The target is the ribosome assembly RNA-binding protein YhbY, from Eisenbacteria bacterium.

Target sequence: MTDSASAAPNRFGLTGKDKRHLRSLGNQMRPAVMIGQEGLTDAVFRAIDQAHRGNELIKLKILEPGDVDRKAIARELDDRSDSQVVGMVGGTILLYRRKKEPKILLPSKDVE

Starting nanobody, numbered sequentially along the chain: EVQLVESGGGLVQAGGSLRLSCVASGIMDDVNQYAWYRQPPGNERDWVATIGKDGSRYADSVKGRFTVSRDNAKNTLYLQMNSLEPEDTATYYCWDLVNQIWGQGTLVTVSS

Every structure and effect on binding here is computed, with outcomes judged from a model of the interface rather than measured.

What happens with Gln33→Leu in the nanobody's CDR1 and Asp54→Phe in CDR2?

Prediction: This variant ranks worse than the starting design, which stays the template. Gln33 hydrogen-bonds to the target's His21 and Leu105 backbone, while Asp54 makes a backbone-to-backbone bond with the target's Glu112. The variant has no reliable pose. Leucine cannot make glutamine's side-chain hydrogen bonds, but either change could be responsible.

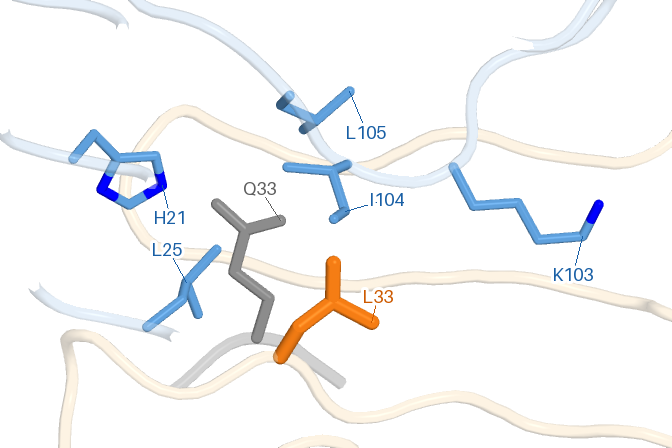
Gln33→Leu near the target's His21, Leu25 and Leu105, with the old side chain gray, the new one orange and target residues blue. Dashes in these pictures mark polar contacts in a single prediction; only those that persist from model to model count as bonds in the text.

What about Asp54→Asn on its own?

Prediction: The ranking is about the same, so the template stays. The backbone bond to the target's Glu112 gives way to a faint touch on Val111 and Glu112. Neither that bond nor the negative charge at position 54 seems essential.

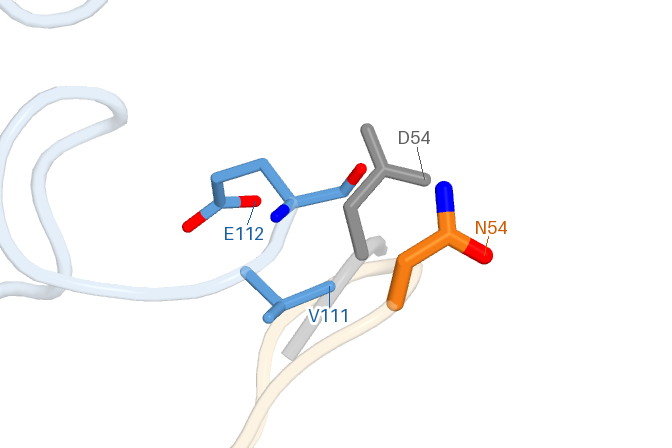
Asp54→Asn beside the target's Val111 and Glu112.

How do Gly55→Arg in CDR2 and Leu97→Trp in CDR3 fare together?

Prediction: The pair ranks far better and becomes the template. Gly55 only grazed the target, whereas arginine packs against Asp110 in its acidic tail. Trp97 keeps leucine's contacts with the target's Leu25 and Ile104 and adds Lys103.

Elsewhere, the binder's Asn99 gains a hydrogen bond to the target's Gln28 and its Gln100 meets Met29, while Val31 stops packing on Ser24 and Val98 on Gln28. A positive charge near acids and a larger ring on a hydrophobic patch are both plausible gains, but their contributions cannot be separated.

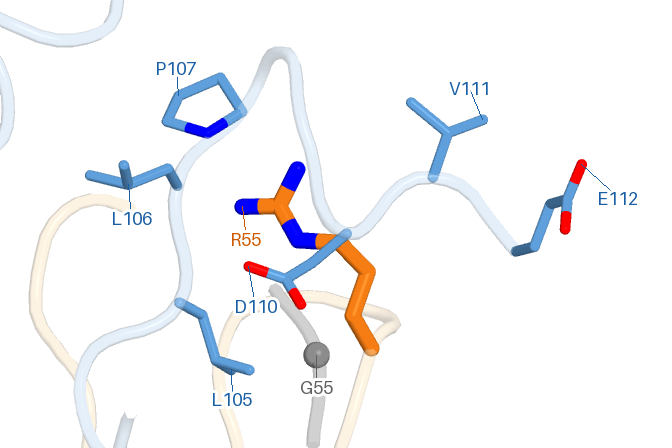
Gly55→Arg beside the target's Pro107, Asp110, Val111 and Glu112.

What does Asp54→Phe do alone in this template?

Prediction: It ranks worse and is dropped. Asp54 has no steady target contact by now, and phenylalanine only brushes the target's Glu112. The contacts do not explain the decline, though leaving a hydrophobic ring exposed may carry a cost.

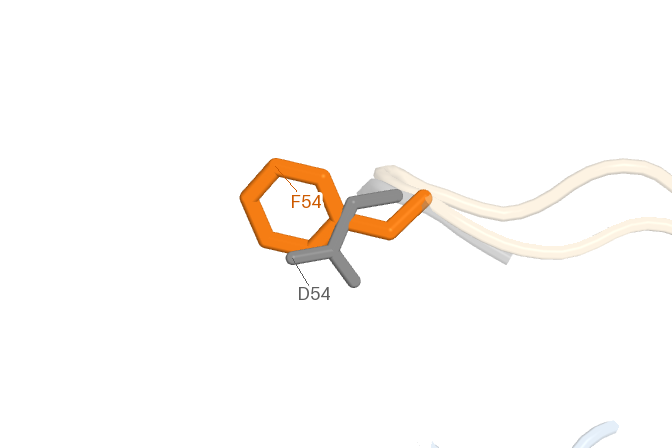
Asp54→Phe, with no target residue close enough to be drawn.

Does Ser56→Gln in CDR2 make a difference?

Prediction: The ranking hardly moves, and serine stays. Both side chains make only glancing contact with the target's Leu105, so the longer polar group appears to find nothing new to hold.

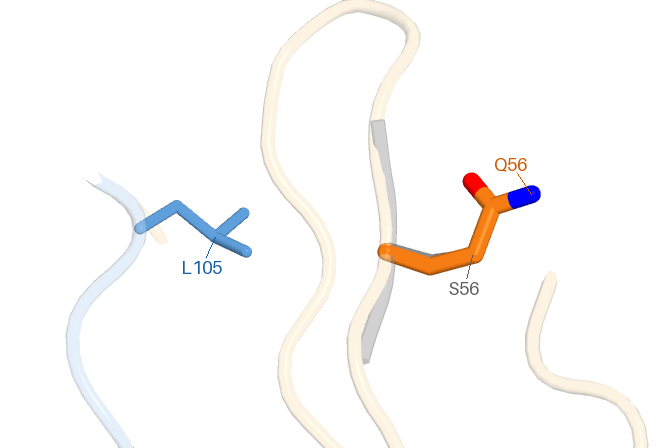
Ser56→Gln near the target's Leu105.

What follows from Trp97→Val and Asn99→Thr, both in CDR3?

Prediction: The variant ranks far worse and is set aside. In the template, Trp97 covers the target's Leu25, Lys103 and Ile104, and Asn99 bonds to Gln28. The variant yields no dependable pose. Valine offers much less surface and threonine has a shorter polar reach, so either could be the cause.

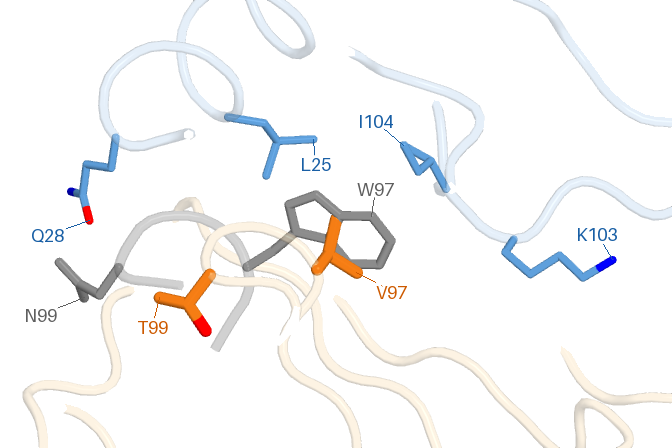
Trp97→Val and Asn99→Thr with the target's Leu25, Gln28, Lys103 and Ile104.

How does the binder respond to Arg55→Tyr?

Prediction: It ranks far worse, so arginine stays. Arg55 lies against the target's Asp110, and with tyrosine the complex cannot be placed with confidence. Since tyrosine is also large, bulk alone seems insufficient here. The acidic tail probably favors arginine's charge or flexibility.

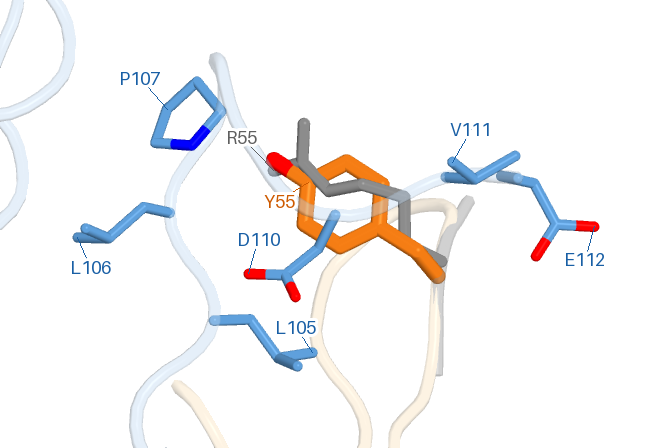
Arg55→Tyr near the target's Pro107, Asp110 and Glu112.

What if Thr50→Ile in CDR2 is combined with Asp54→Phe?

Prediction: The combination ranks about level with the template and is not kept. Ile50 exchanges threonine's hydrogen bond to the target's Lys103 backbone for packing on that residue, and retains Leu105. Phe54 now rests on the target's His21 and Pro107.

Among other shifts, the binder's Gln33 leaves the target's His21 and Leu25 and bonds to the Lys103 backbone. Because Asp54→Phe alone ranks worse, isoleucine may be offsetting its cost.

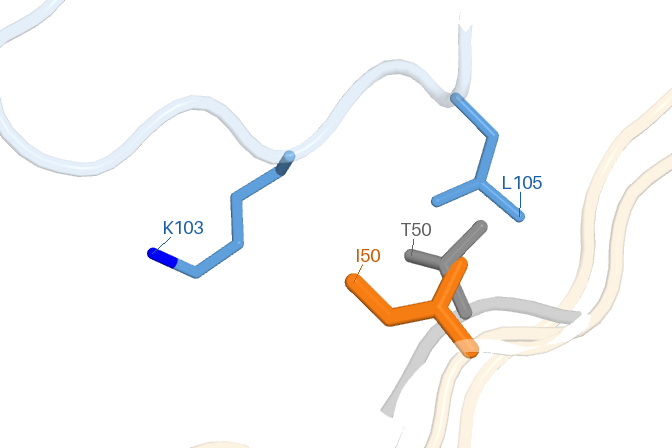
Thr50→Ile beside the target's Lys103 and Leu105.

What is the effect of Gln33→Met?

Prediction: This change ranks far worse and is discarded. The template's Gln33 hydrogen-bonds to the target's His21 and Leu105 backbone while packing on Leu25 and Ile104. Methionine gives no trustworthy pose. It has similar length but lacks the amide, which suggests that the polar tip matters.

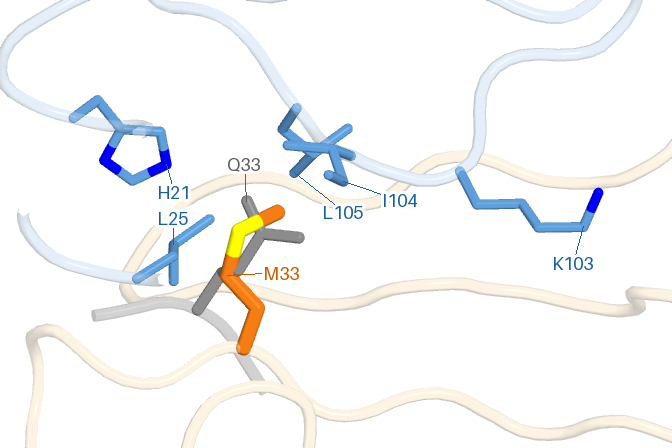
Gln33→Met among the target's His21, Leu25, Ile104 and Leu105.

And Thr50→Tyr?

Prediction: Tyrosine ranks far worse, leaving the template as it is. Threonine bonds to the target's Lys103 backbone and packs on Leu105, while the variant's placement is uncertain. Isoleucine gives up that bond and still docks, so the ring's size is the likelier problem.

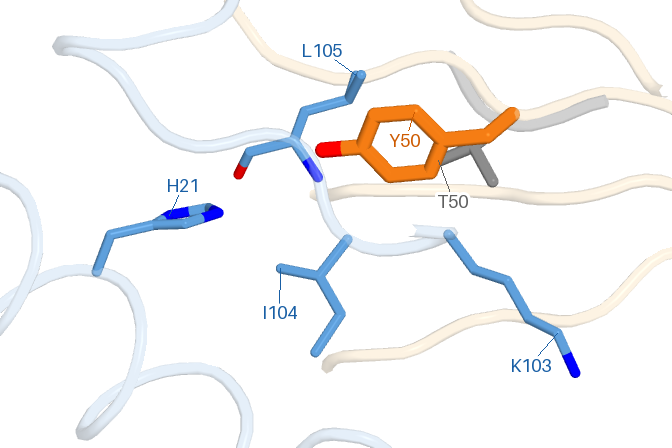
Thr50→Tyr laid onto the template's pose, near the target's His21, Lys103, Ile104 and Leu105.

Where does Val31→Leu in CDR1 land?

Prediction: It ranks much like the template, which keeps valine. Val31 skims the target's His21, Ser24 and Leu25, and leucine skims only His21. With such light contact either way, the extra carbon seems to matter little.

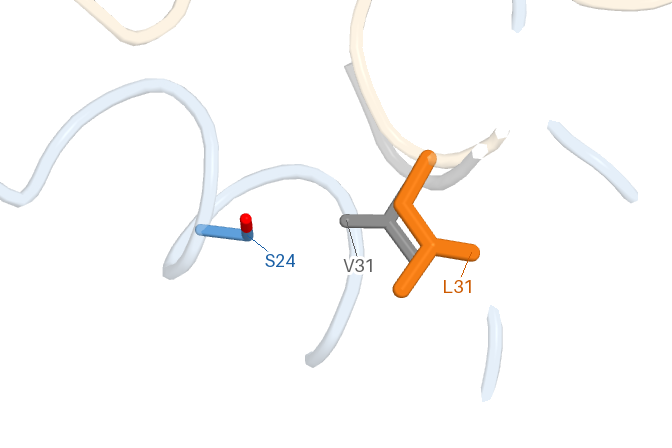
Val31→Leu near the target's Ser24.

What comes of Gln33→His together with Gln100→Trp in CDR3?

Prediction: Together they rank far worse, and neither is kept. The changes replace the glutamine that bonds to the target's His21 and Leu105 and the one that packs on Met29. No convincing pose emerges. Histidine's rigid ring may miss the hydrogen bonds, or tryptophan may crowd the interface.

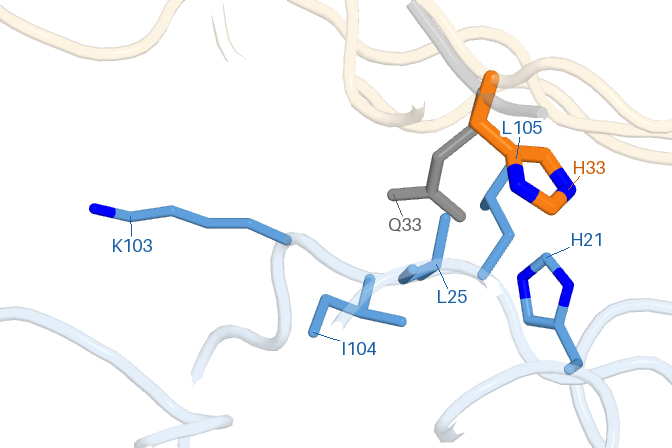
Gln33→His laid onto the template's pose, among the target's His21, Leu25, Ile104 and Leu105.

How about Gln33→Asn with Ala59→Gly in CDR2?

Prediction: The result ranks far worse and is not carried forward. The binding pose is again unresolved. Asparagine keeps the amide but is one carbon shorter, perhaps too short to span the target's His21 and Leu105. Ala59 only brushes the target's Glu101, although glycine could loosen the binder's backbone and share the blame.

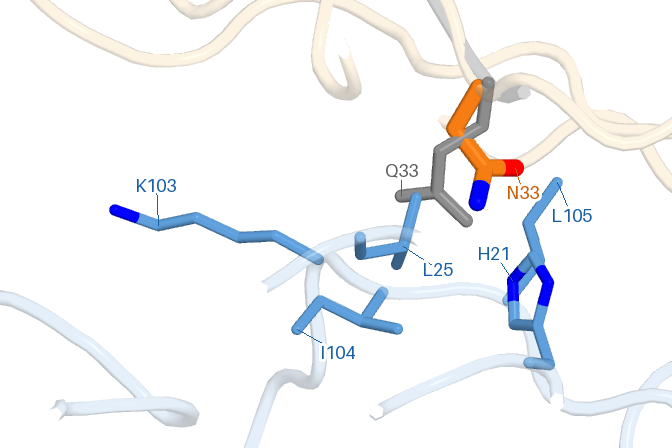
Gln33→Asn laid onto the template's pose, near the target's His21, Leu25 and Leu105.

What do Gln33→Glu and CDR3's Val98→Leu do?

Prediction: They rank about the same as the template, which stays. Glu33 preserves the hydrogen bonds to the target's His21 and Leu105 backbone, along with packing on Leu25 and Ile104. Leu98 meets the target's Leu25, as valine does. The binder's Trp97 gains contact with the target's Leu57, while Asn99 loses its bond to Gln28.

Glutamate shares glutamine's length and can accept hydrogen bonds, which may be why it is tolerated.

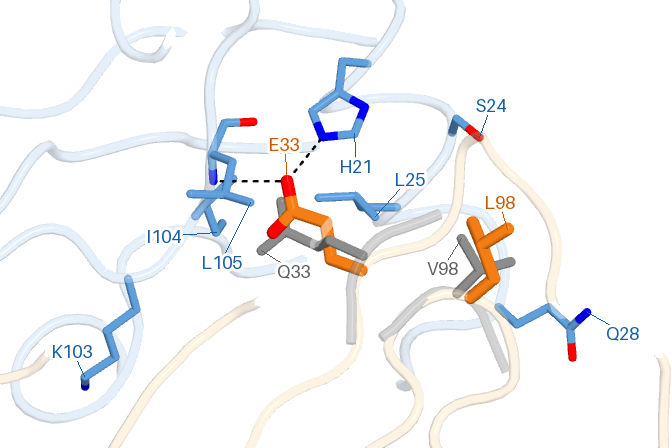
Gln33→Glu and Val98→Leu with the target's His21, Leu25, Gln28 and Leu105.

What happens with Asn32→Thr in CDR1?

Prediction: Threonine ranks worse and is dropped. Asn32 only just reaches the target's Leu25, and Thr32 has no consistent contact. The binder's Val98 also loses Leu25, and Asn99 loses its bond to Gln28. Asparagine may therefore act indirectly, helping to position CDR3.

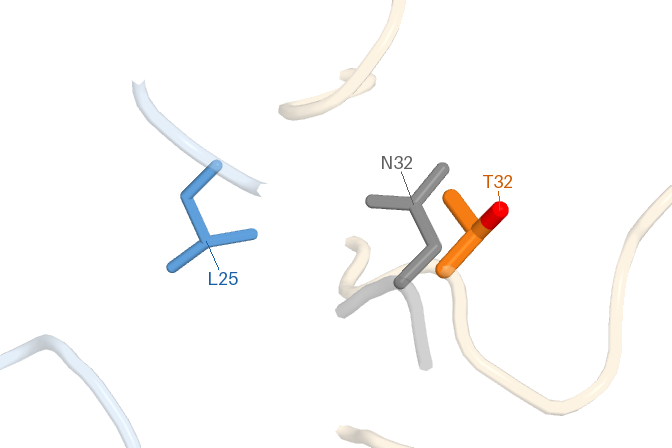
Asn32→Thr near the target's Leu25.

What about Asn32→Asp?

Prediction: This one also ranks worse, so asparagine remains. Aspartate packs on the target's His21 instead of grazing Leu25, but the binder's Val98 again loses its packing on Leu25. The two side chains have nearly the same shape, so the added charge or the missing hydrogen-bond donor may be unsettling the loops.

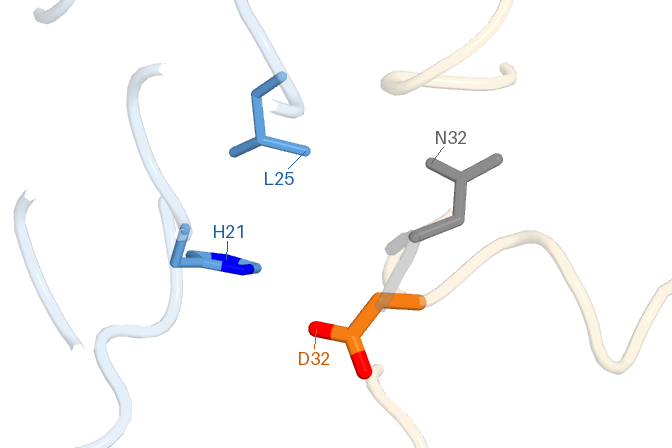
Asn32→Asp beside the target's His21 and Leu25.

How does Thr50→Ile do by itself?

Prediction: It ranks better and becomes the template. Isoleucine packs on the target's Lys103 and Leu105, giving up threonine's bond to the Lys103 backbone. It is branched like threonine but more hydrophobic, which probably suits leucine and the carbon stem of lysine.

The binder's Asp29 gains a hydrogen bond to the target's Gln28, Val31 settles on Ser24 and Leu25, and Arg57 no longer sits near the like-charged Arg98. Gln33 loses its His21 bond and Leu25 packing, so those contacts appear dispensable here.

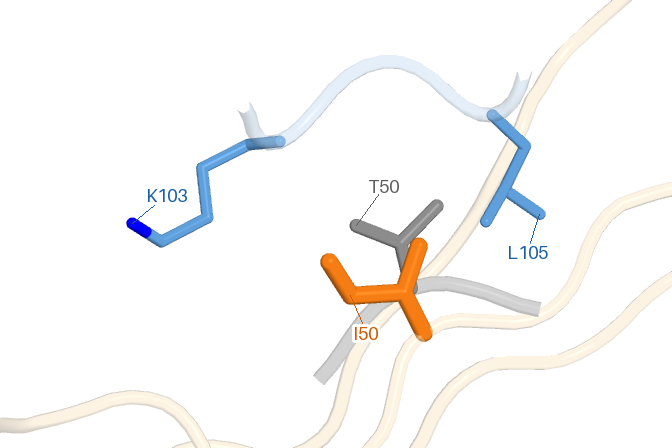
Thr50→Ile next to the target's Lys103 and Leu105.

What do Asn32→Ala and CDR2's Ile51→Met bring?

Prediction: The pair ranks far worse, and the template is unchanged. Ala32 loses asparagine's light touch on the target's Leu25, while Met51, like isoleucine, only grazes Leu105. Farther away, the binder's Asp29 and Trp47 lose hydrogen bonds to the target's Gln28 and Glu101, and Val31 stops packing on Leu25. That pattern suggests a disturbed loop arrangement, though either change could cause it.

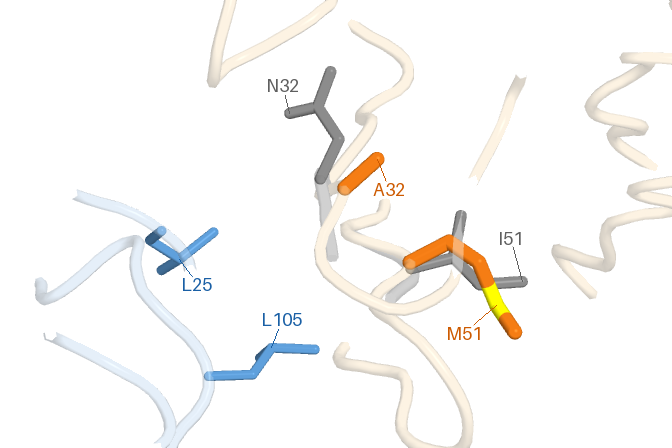
Asn32→Ala and Ile51→Met with the target's Leu25 and Leu105.

The best design overall carries Thr50→Ile, Gly55→Arg and Leu97→Trp. It ranks far better than the start, and its predicted interface is moderately confident.

Final sequence: EVQLVESGGGLVQAGGSLRLSCVASGIMDDVNQYAWYRQPPGNERDWVAIIGKDRSRYADSVKGRFTVSRDNAKNTLYLQMNSLEPEDTATYYCWDWVNQIWGQGTLVTVSS

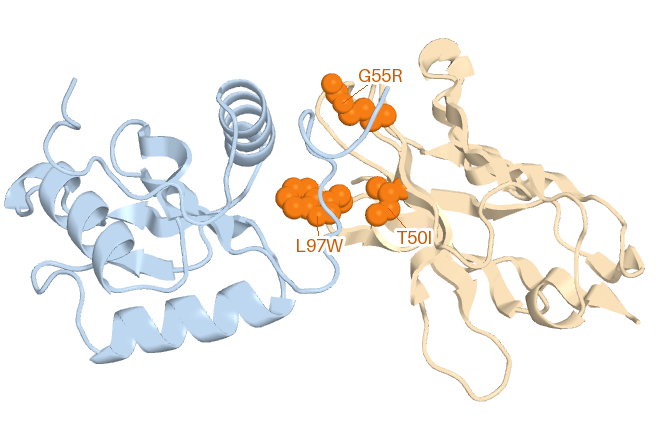
The final complex, with the target pale blue, the binder pale orange and the side chains that differ from the start as orange spheres.

The predictions favor a binder that covers the target's hydrophobic patch around Leu25 while gripping the stretch from Glu101 to Glu112. A large aromatic at binder position 97 suits the patch, with tryptophan reaching the target's Leu25, Met29, Leu57 and Ile104, although it was never changed alone. Position 50 favors a compact hydrophobic side chain, isoleucine, against the target's Lys103 and Leu105.

The acidic tail appears to want positive charge. In the final model, the binder's Arg55 forms a salt bridge with the target's Glu112, and Arg57 forms one with Asp110. Position 33 favors glutamine's length and polar tip, here bonded to the backbone of the target's Lys103 and Leu105. Glutamate was tolerated there in an earlier template.

The predictions argue against tyrosine at binder positions 50 or 55, methionine at 33, phenylalanine at 54, and replacing Asn32, which seems to matter despite its slight contact with the target.